Side-chain preferences of a nanobody designed against a Clostridium protein

The surface covered by this nanobody is a largely hydrophobic patch, formed by one face of a helix and the neighbouring strands and loops, with an acidic loop at one edge. It belongs to a putative Se/S carrier protein-like domain-containing protein from Clostridium. All structures and changes in binding described here come from computation, not experiment.

Target sequence: MKFKYLVVLVSNNHSTLLYKNLLRKGCEIDLISAPSNISRGCAKAIRFNESDTAIVVQEIKNNKIIVKGIYRIVNENNSISYVPV

Starting nanobody: EVQLLESGGGEVQPGGSLRLSCAASGFTISDYFMSWYRQAPGKQREWVSIIFSDGSTSYAESVKGRFTISRDNAKNTLYLQMSSLRAEDTAVYYCARTVFDVERGQLSLGPDYWGQGTLVTVKP

Numbering is sequential along each chain and follows no antibody scheme. Initially, the binder's F33 in CDR1 and F52, S53 and D54 in CDR2 gather around the target's E50. From CDR3, F100, L107 and L109 cover the helix and adjoining surface, while G105 meets the target's V67. Each mutant is made from, and compared with, the best design so far, called the template.

The F52I mutant is predicted to bind more weakly than the template. The original ring lies against the target's E50 and T53, whereas the mutant cannot be placed reliably. A branched isoleucine may be a poor substitute for that flat face.

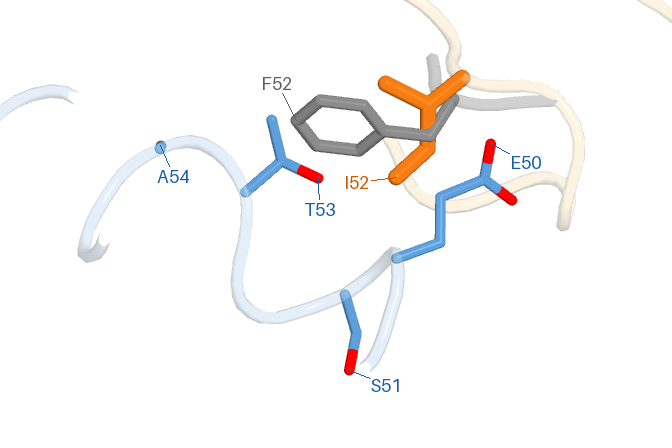
F52I beside target residues E50, S51, T53 and A54, with the old side chain in gray, the new one in orange and the target's residues in blue. Here and below, any dashes link polar atoms that lie close in one sampled model; a bond that most other predictions lack is treated as absent in the text.

The computed effect of F33R is to reduce binding. Phenylalanine here touches the target's Y5, E50 and T53, and no dependable pose emerges with arginine. Although a positive charge might complement E50, the site appears to prefer the nonpolar ring.

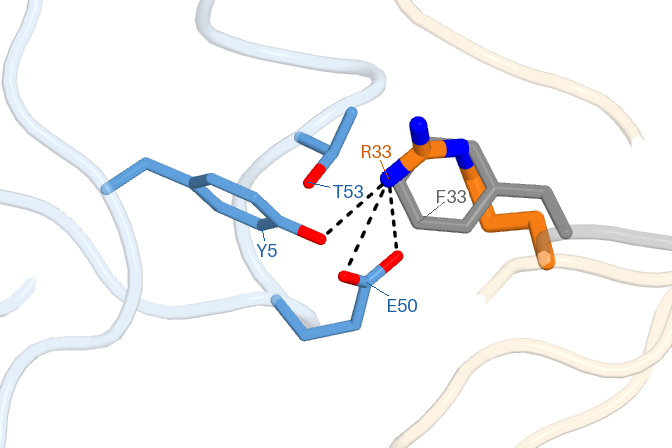
F33R with the target's Y5, E50 and T53.

For L109F, binding is expected to be weaker than the template's. Leucine rests on T53 and V57 of the target helix. The mutant's placement is uncertain, but a larger, stiffer side chain plausibly fits that surface less well.

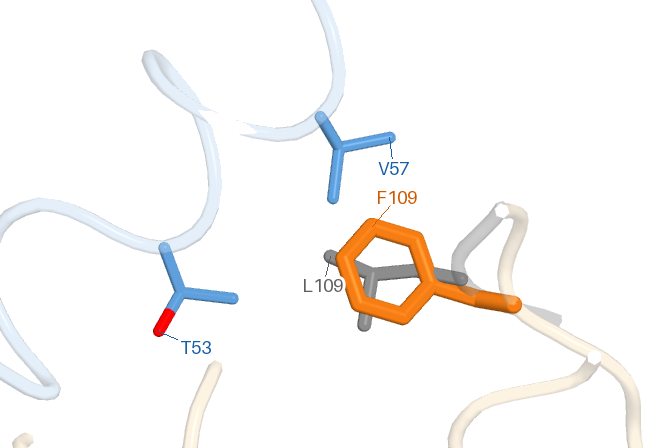
L109F with the target's T53 and V57.

In the model, F100T looks like a large loss. F100 spans the target's Y5, T53, I70 and V85, bridging helix and strands. Small, polar threonine probably cannot cover this hydrophobic area, and it yields no convincing complex.

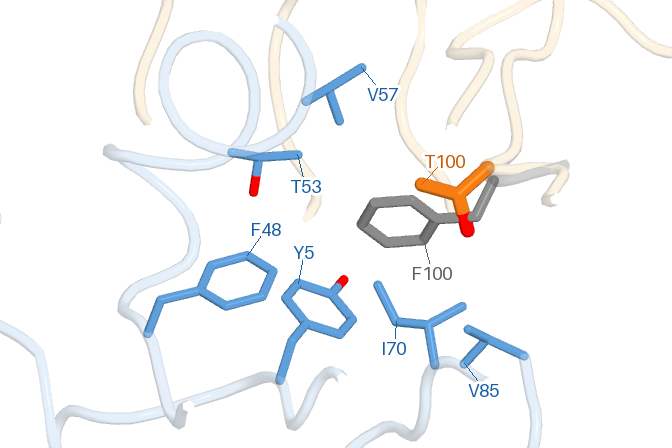
F100T laid onto the template's pose, among the target's Y5, T53, I70 and V85.

Against the template, G105V is predicted to bind far more weakly. Glycine forms a backbone-to-backbone hydrogen bond with the target's V67, and the mutant has no reliable pose. Branching next to the backbone may hinder the loop shape that this bond requires.

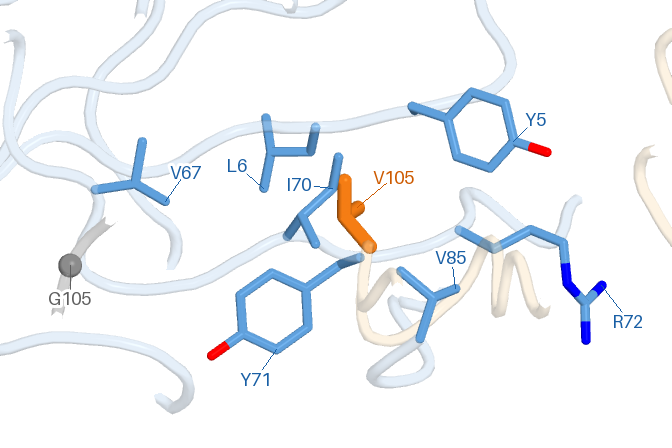
G105V laid onto the template's pose, with the target's Y5, V67, I70 and V85.

The modelled effect of L107M is to lower affinity. Leucine sits among the target's V57, I60, V67 and I70. Methionine is also hydrophobic, but its longer, more flexible chain may suit this cluster less well; its own contacts remain unresolved.

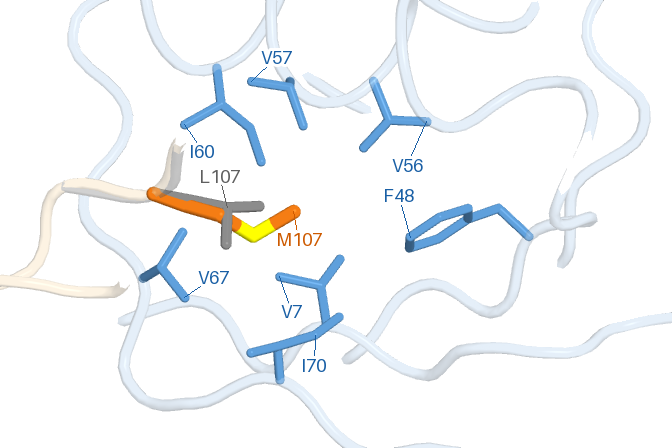
L107M amid the target's V57, I60, V67 and I70.

For S53K, we expect stronger binding than the template's. Serine hydrogen-bonds to the target's E50, whereas lysine lies along E50 and reaches the target's Y5 with a hydrogen bond. The binder's F52 gains contact with the target's A54, while its D54 loses a backbone hydrogen bond to E50. Greater reach and a positive charge beside the acidic loop may explain the gain. This mutant becomes the template.

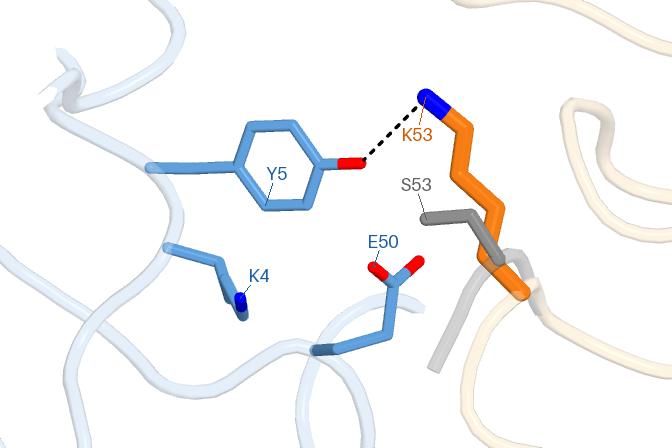
S53K with the target's K4, Y5 and E50.

Checked computationally, L107I appears to be a step down. Isoleucine keeps the target's V57, I60 and I70 but loses V67, as does the binder's V102. Elsewhere, the binder's F52 shifts from target A54 to S51, and its L109 picks up A54. Moving the branch point seems to alter packing well beyond the swap.

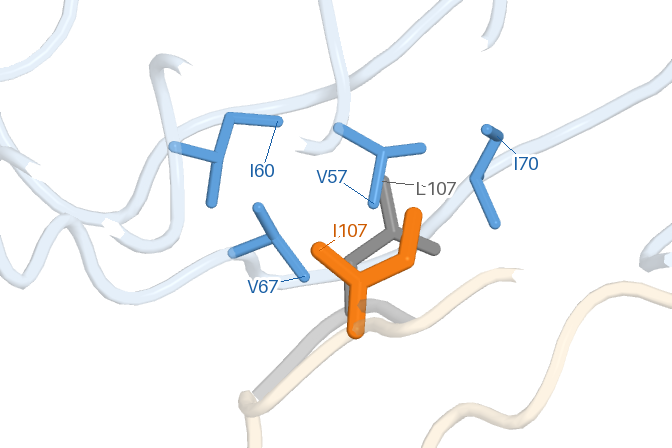
L107I with the target's V57, I60, V67 and I70.

The K53H mutant is predicted to bind much more weakly than the template. No trustworthy pose replaces the one in which lysine meets the target's Y5 and E50. Histidine is shorter, rigid and mostly neutral, so it may offer neither lysine's reach nor serine's easy fit.

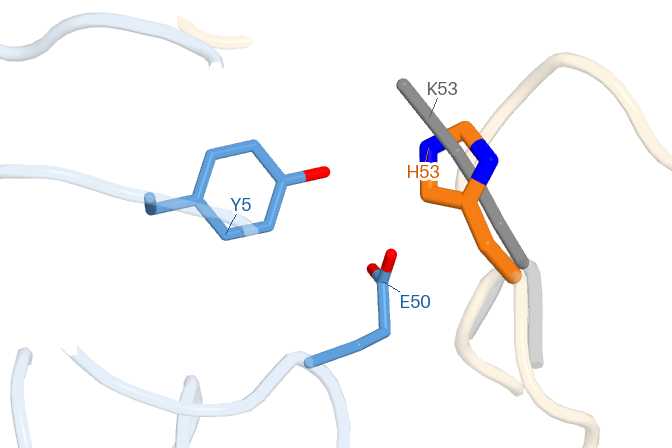
K53H with the target's Y5 and E50.

What F33P does, by calculation, is reduce binding sharply. In this template F33 leans on the target's Y5, while the mutant cannot be positioned with confidence. Proline removes both the aromatic ring and a backbone hydrogen-bond donor, possibly distorting the end of CDR1.

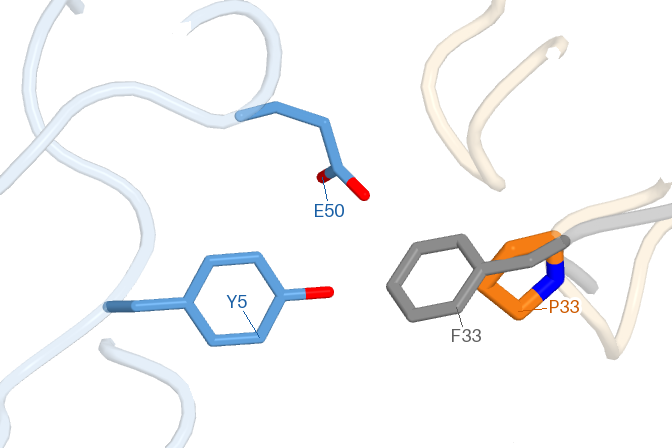
F33P with the target's Y5 and E50.

With S58F, binding is expected to fall below the template's. This CDR2 serine only grazes the target's A54, and phenylalanine merely brushes its S51. The binder's F33 gains contact with target E50 and T53, so the contacts do not explain the decline.

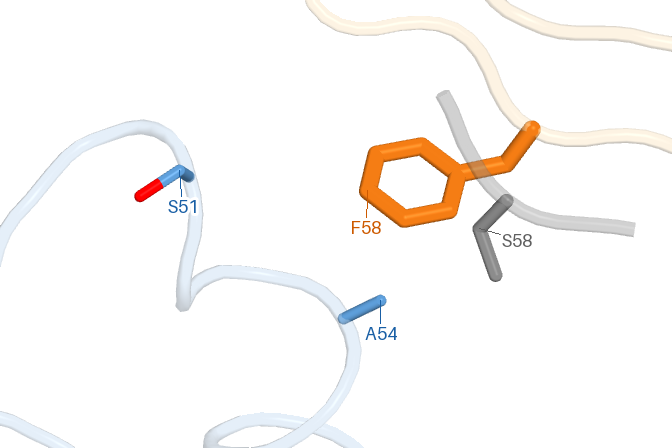
S58F with the target's S51 and A54.

When modelled, G105F looks like a setback. The backbone hydrogen bond to the target's V67 survives, the ring adds contact with target I66 and V67, and the binder's K53 gains a backbone hydrogen bond to target E50. However, the binder's V102 leaves V67, suggesting that the loop accommodates the ring at a cost.

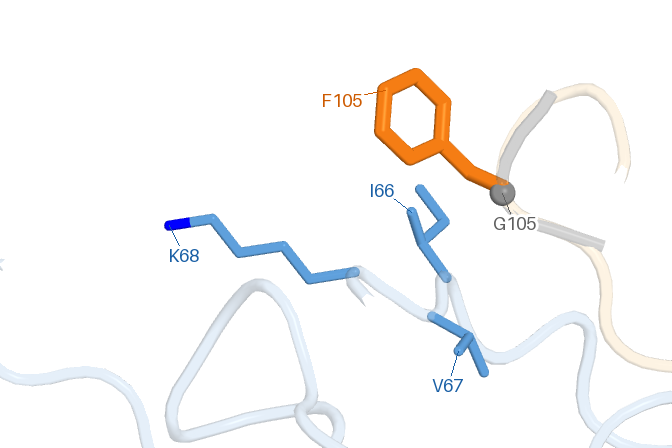
G105F with the target's I66, V67 and K68.

Relative to the template, G105K has weaker predicted binding. Lysine retains glycine's backbone bond and touches the target's I66, but the binder's V102 again parts from target V67. A similar result from such different chemistry suggests that glycine's small size or backbone freedom is what matters.

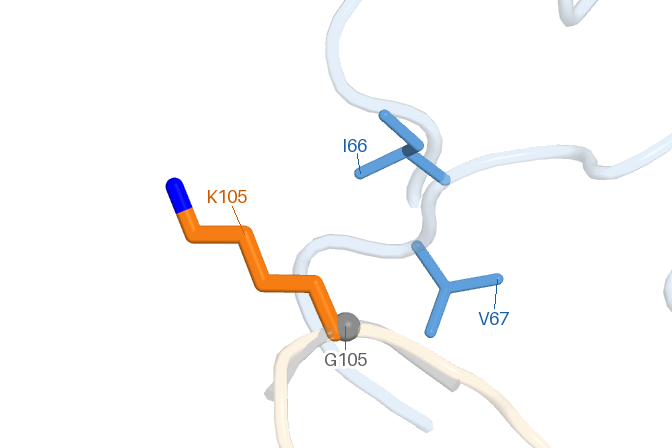
G105K with the target's I66 and V67.

The computed consequence of L109W is a steep drop in binding. Leucine's fit against the target's T53 and V57 gives way to an uncertain pose. Tryptophan is bulkier still than phenylalanine, so both swaps point to limited room against the helix.

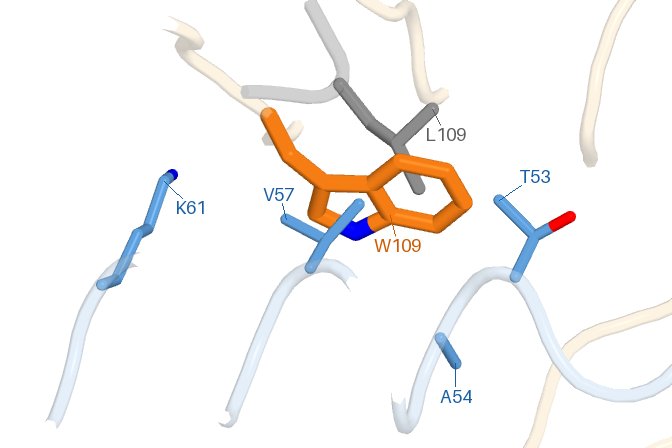
L109W with the target's T53, A54, V57 and K61.

For D54S, we expect weaker binding than the template's. Aspartate lies against the target's E50 and hydrogen-bonds to the backbone of its S51. Serine bonds to E50 instead, as does the backbone of the binder's K53, but binder F52 loses target A54 and binder L109 loses target T53. The lost packing may outweigh any relief from removing a negative charge near E50.

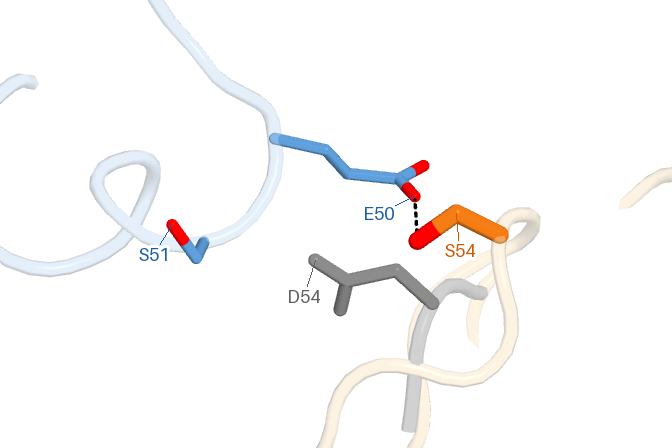
D54S with the target's E50 and S51.

Assessed by computation, G105Y appears to weaken binding. Like phenylalanine, tyrosine keeps the backbone bond and adds contact with the target's I66 and V67, while the binder's V102 loses V67. Extra surface again seems not to compensate for giving up glycine.

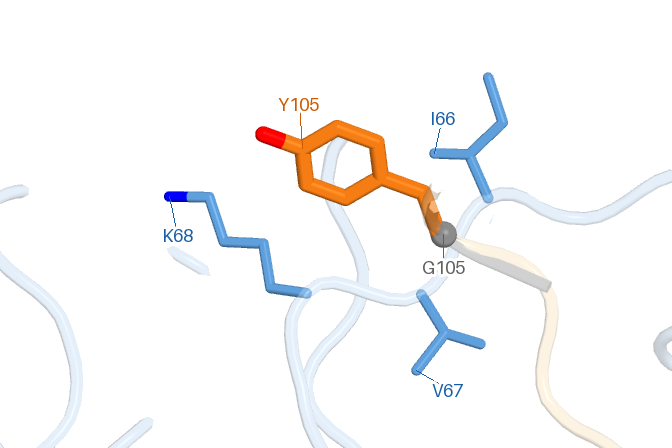
G105Y with the target's I66, V67 and K68.

The L107P mutant is predicted to bind more tightly than the template. Proline retains the target's V57, I60 and I70, although both it and the binder's V102 lose V67. Binder F33 gains target E50 and T53, and binder F52 trades target T53 and A54 for S51. Isoleucine touches the same residues as proline yet fares worse, so those contacts cannot explain the gain; proline may instead hold CDR3 in a favourable shape. The swap joins S53K in the template.

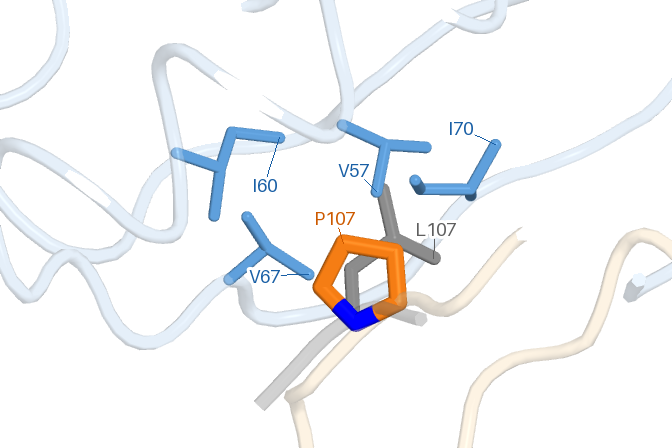
L107P with the target's V57, I60, V67 and I70.

The modelled effect of F33W is to reduce binding greatly. Phenylalanine now rests on the target's E50 and T53, and tryptophan gives no credible arrangement. Aromatic character alone thus seems insufficient, perhaps because the larger ring does not fit.

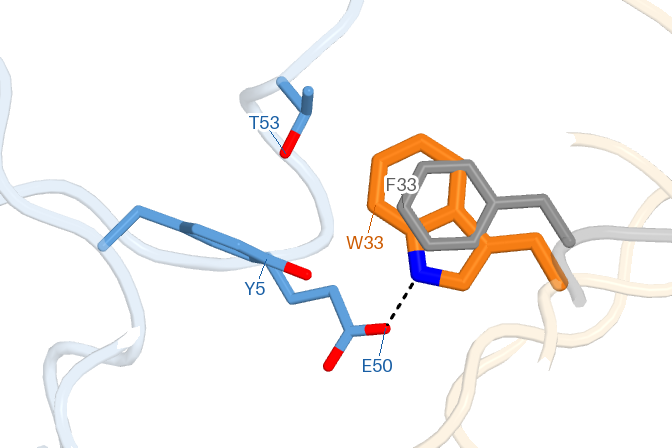
F33W with the target's Y5, E50 and T53.

The best design overall is S53K/L107P. It is predicted to bind far better than the starting nanobody, although confidence in its modelled interface is only moderate.

Final sequence: EVQLLESGGGEVQPGGSLRLSCAASGFTISDYFMSWYRQAPGKQREWVSIIFKDGSTSYAESVKGRFTISRDNAKNTLYLQMSSLRAEDTAVYYCARTVFDVERGQPSLGPDYWGQGTLVTVKP

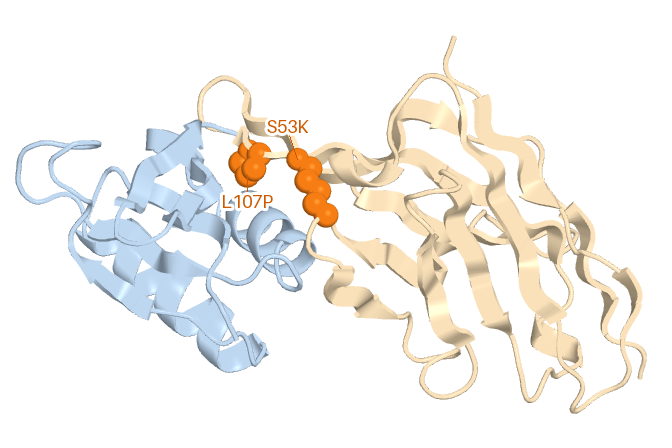
The whole S53K/L107P complex, with the target in pale blue, the binder in pale orange and the changed side chains as orange spheres.

The predictions favour a binder that covers this target's hydrophobic patch with closely sized CDR3 residues: phenylalanine at 100 to bridge helix and strands, proline at 107 against the target's V57, I60 and I70, and leucine at 109 on the helix. Glycine is preferred at 105, where the backbone pairs with the target's V67. Around the target's E50, they favour phenylalanines at binder positions 33 and 52, lysine at 53 and, despite its charge, aspartate at 54. They argue against replacing those phenylalanines, placing aromatic rings at 53, 58 or 109, and adding a side chain at 105, even one that makes new contacts.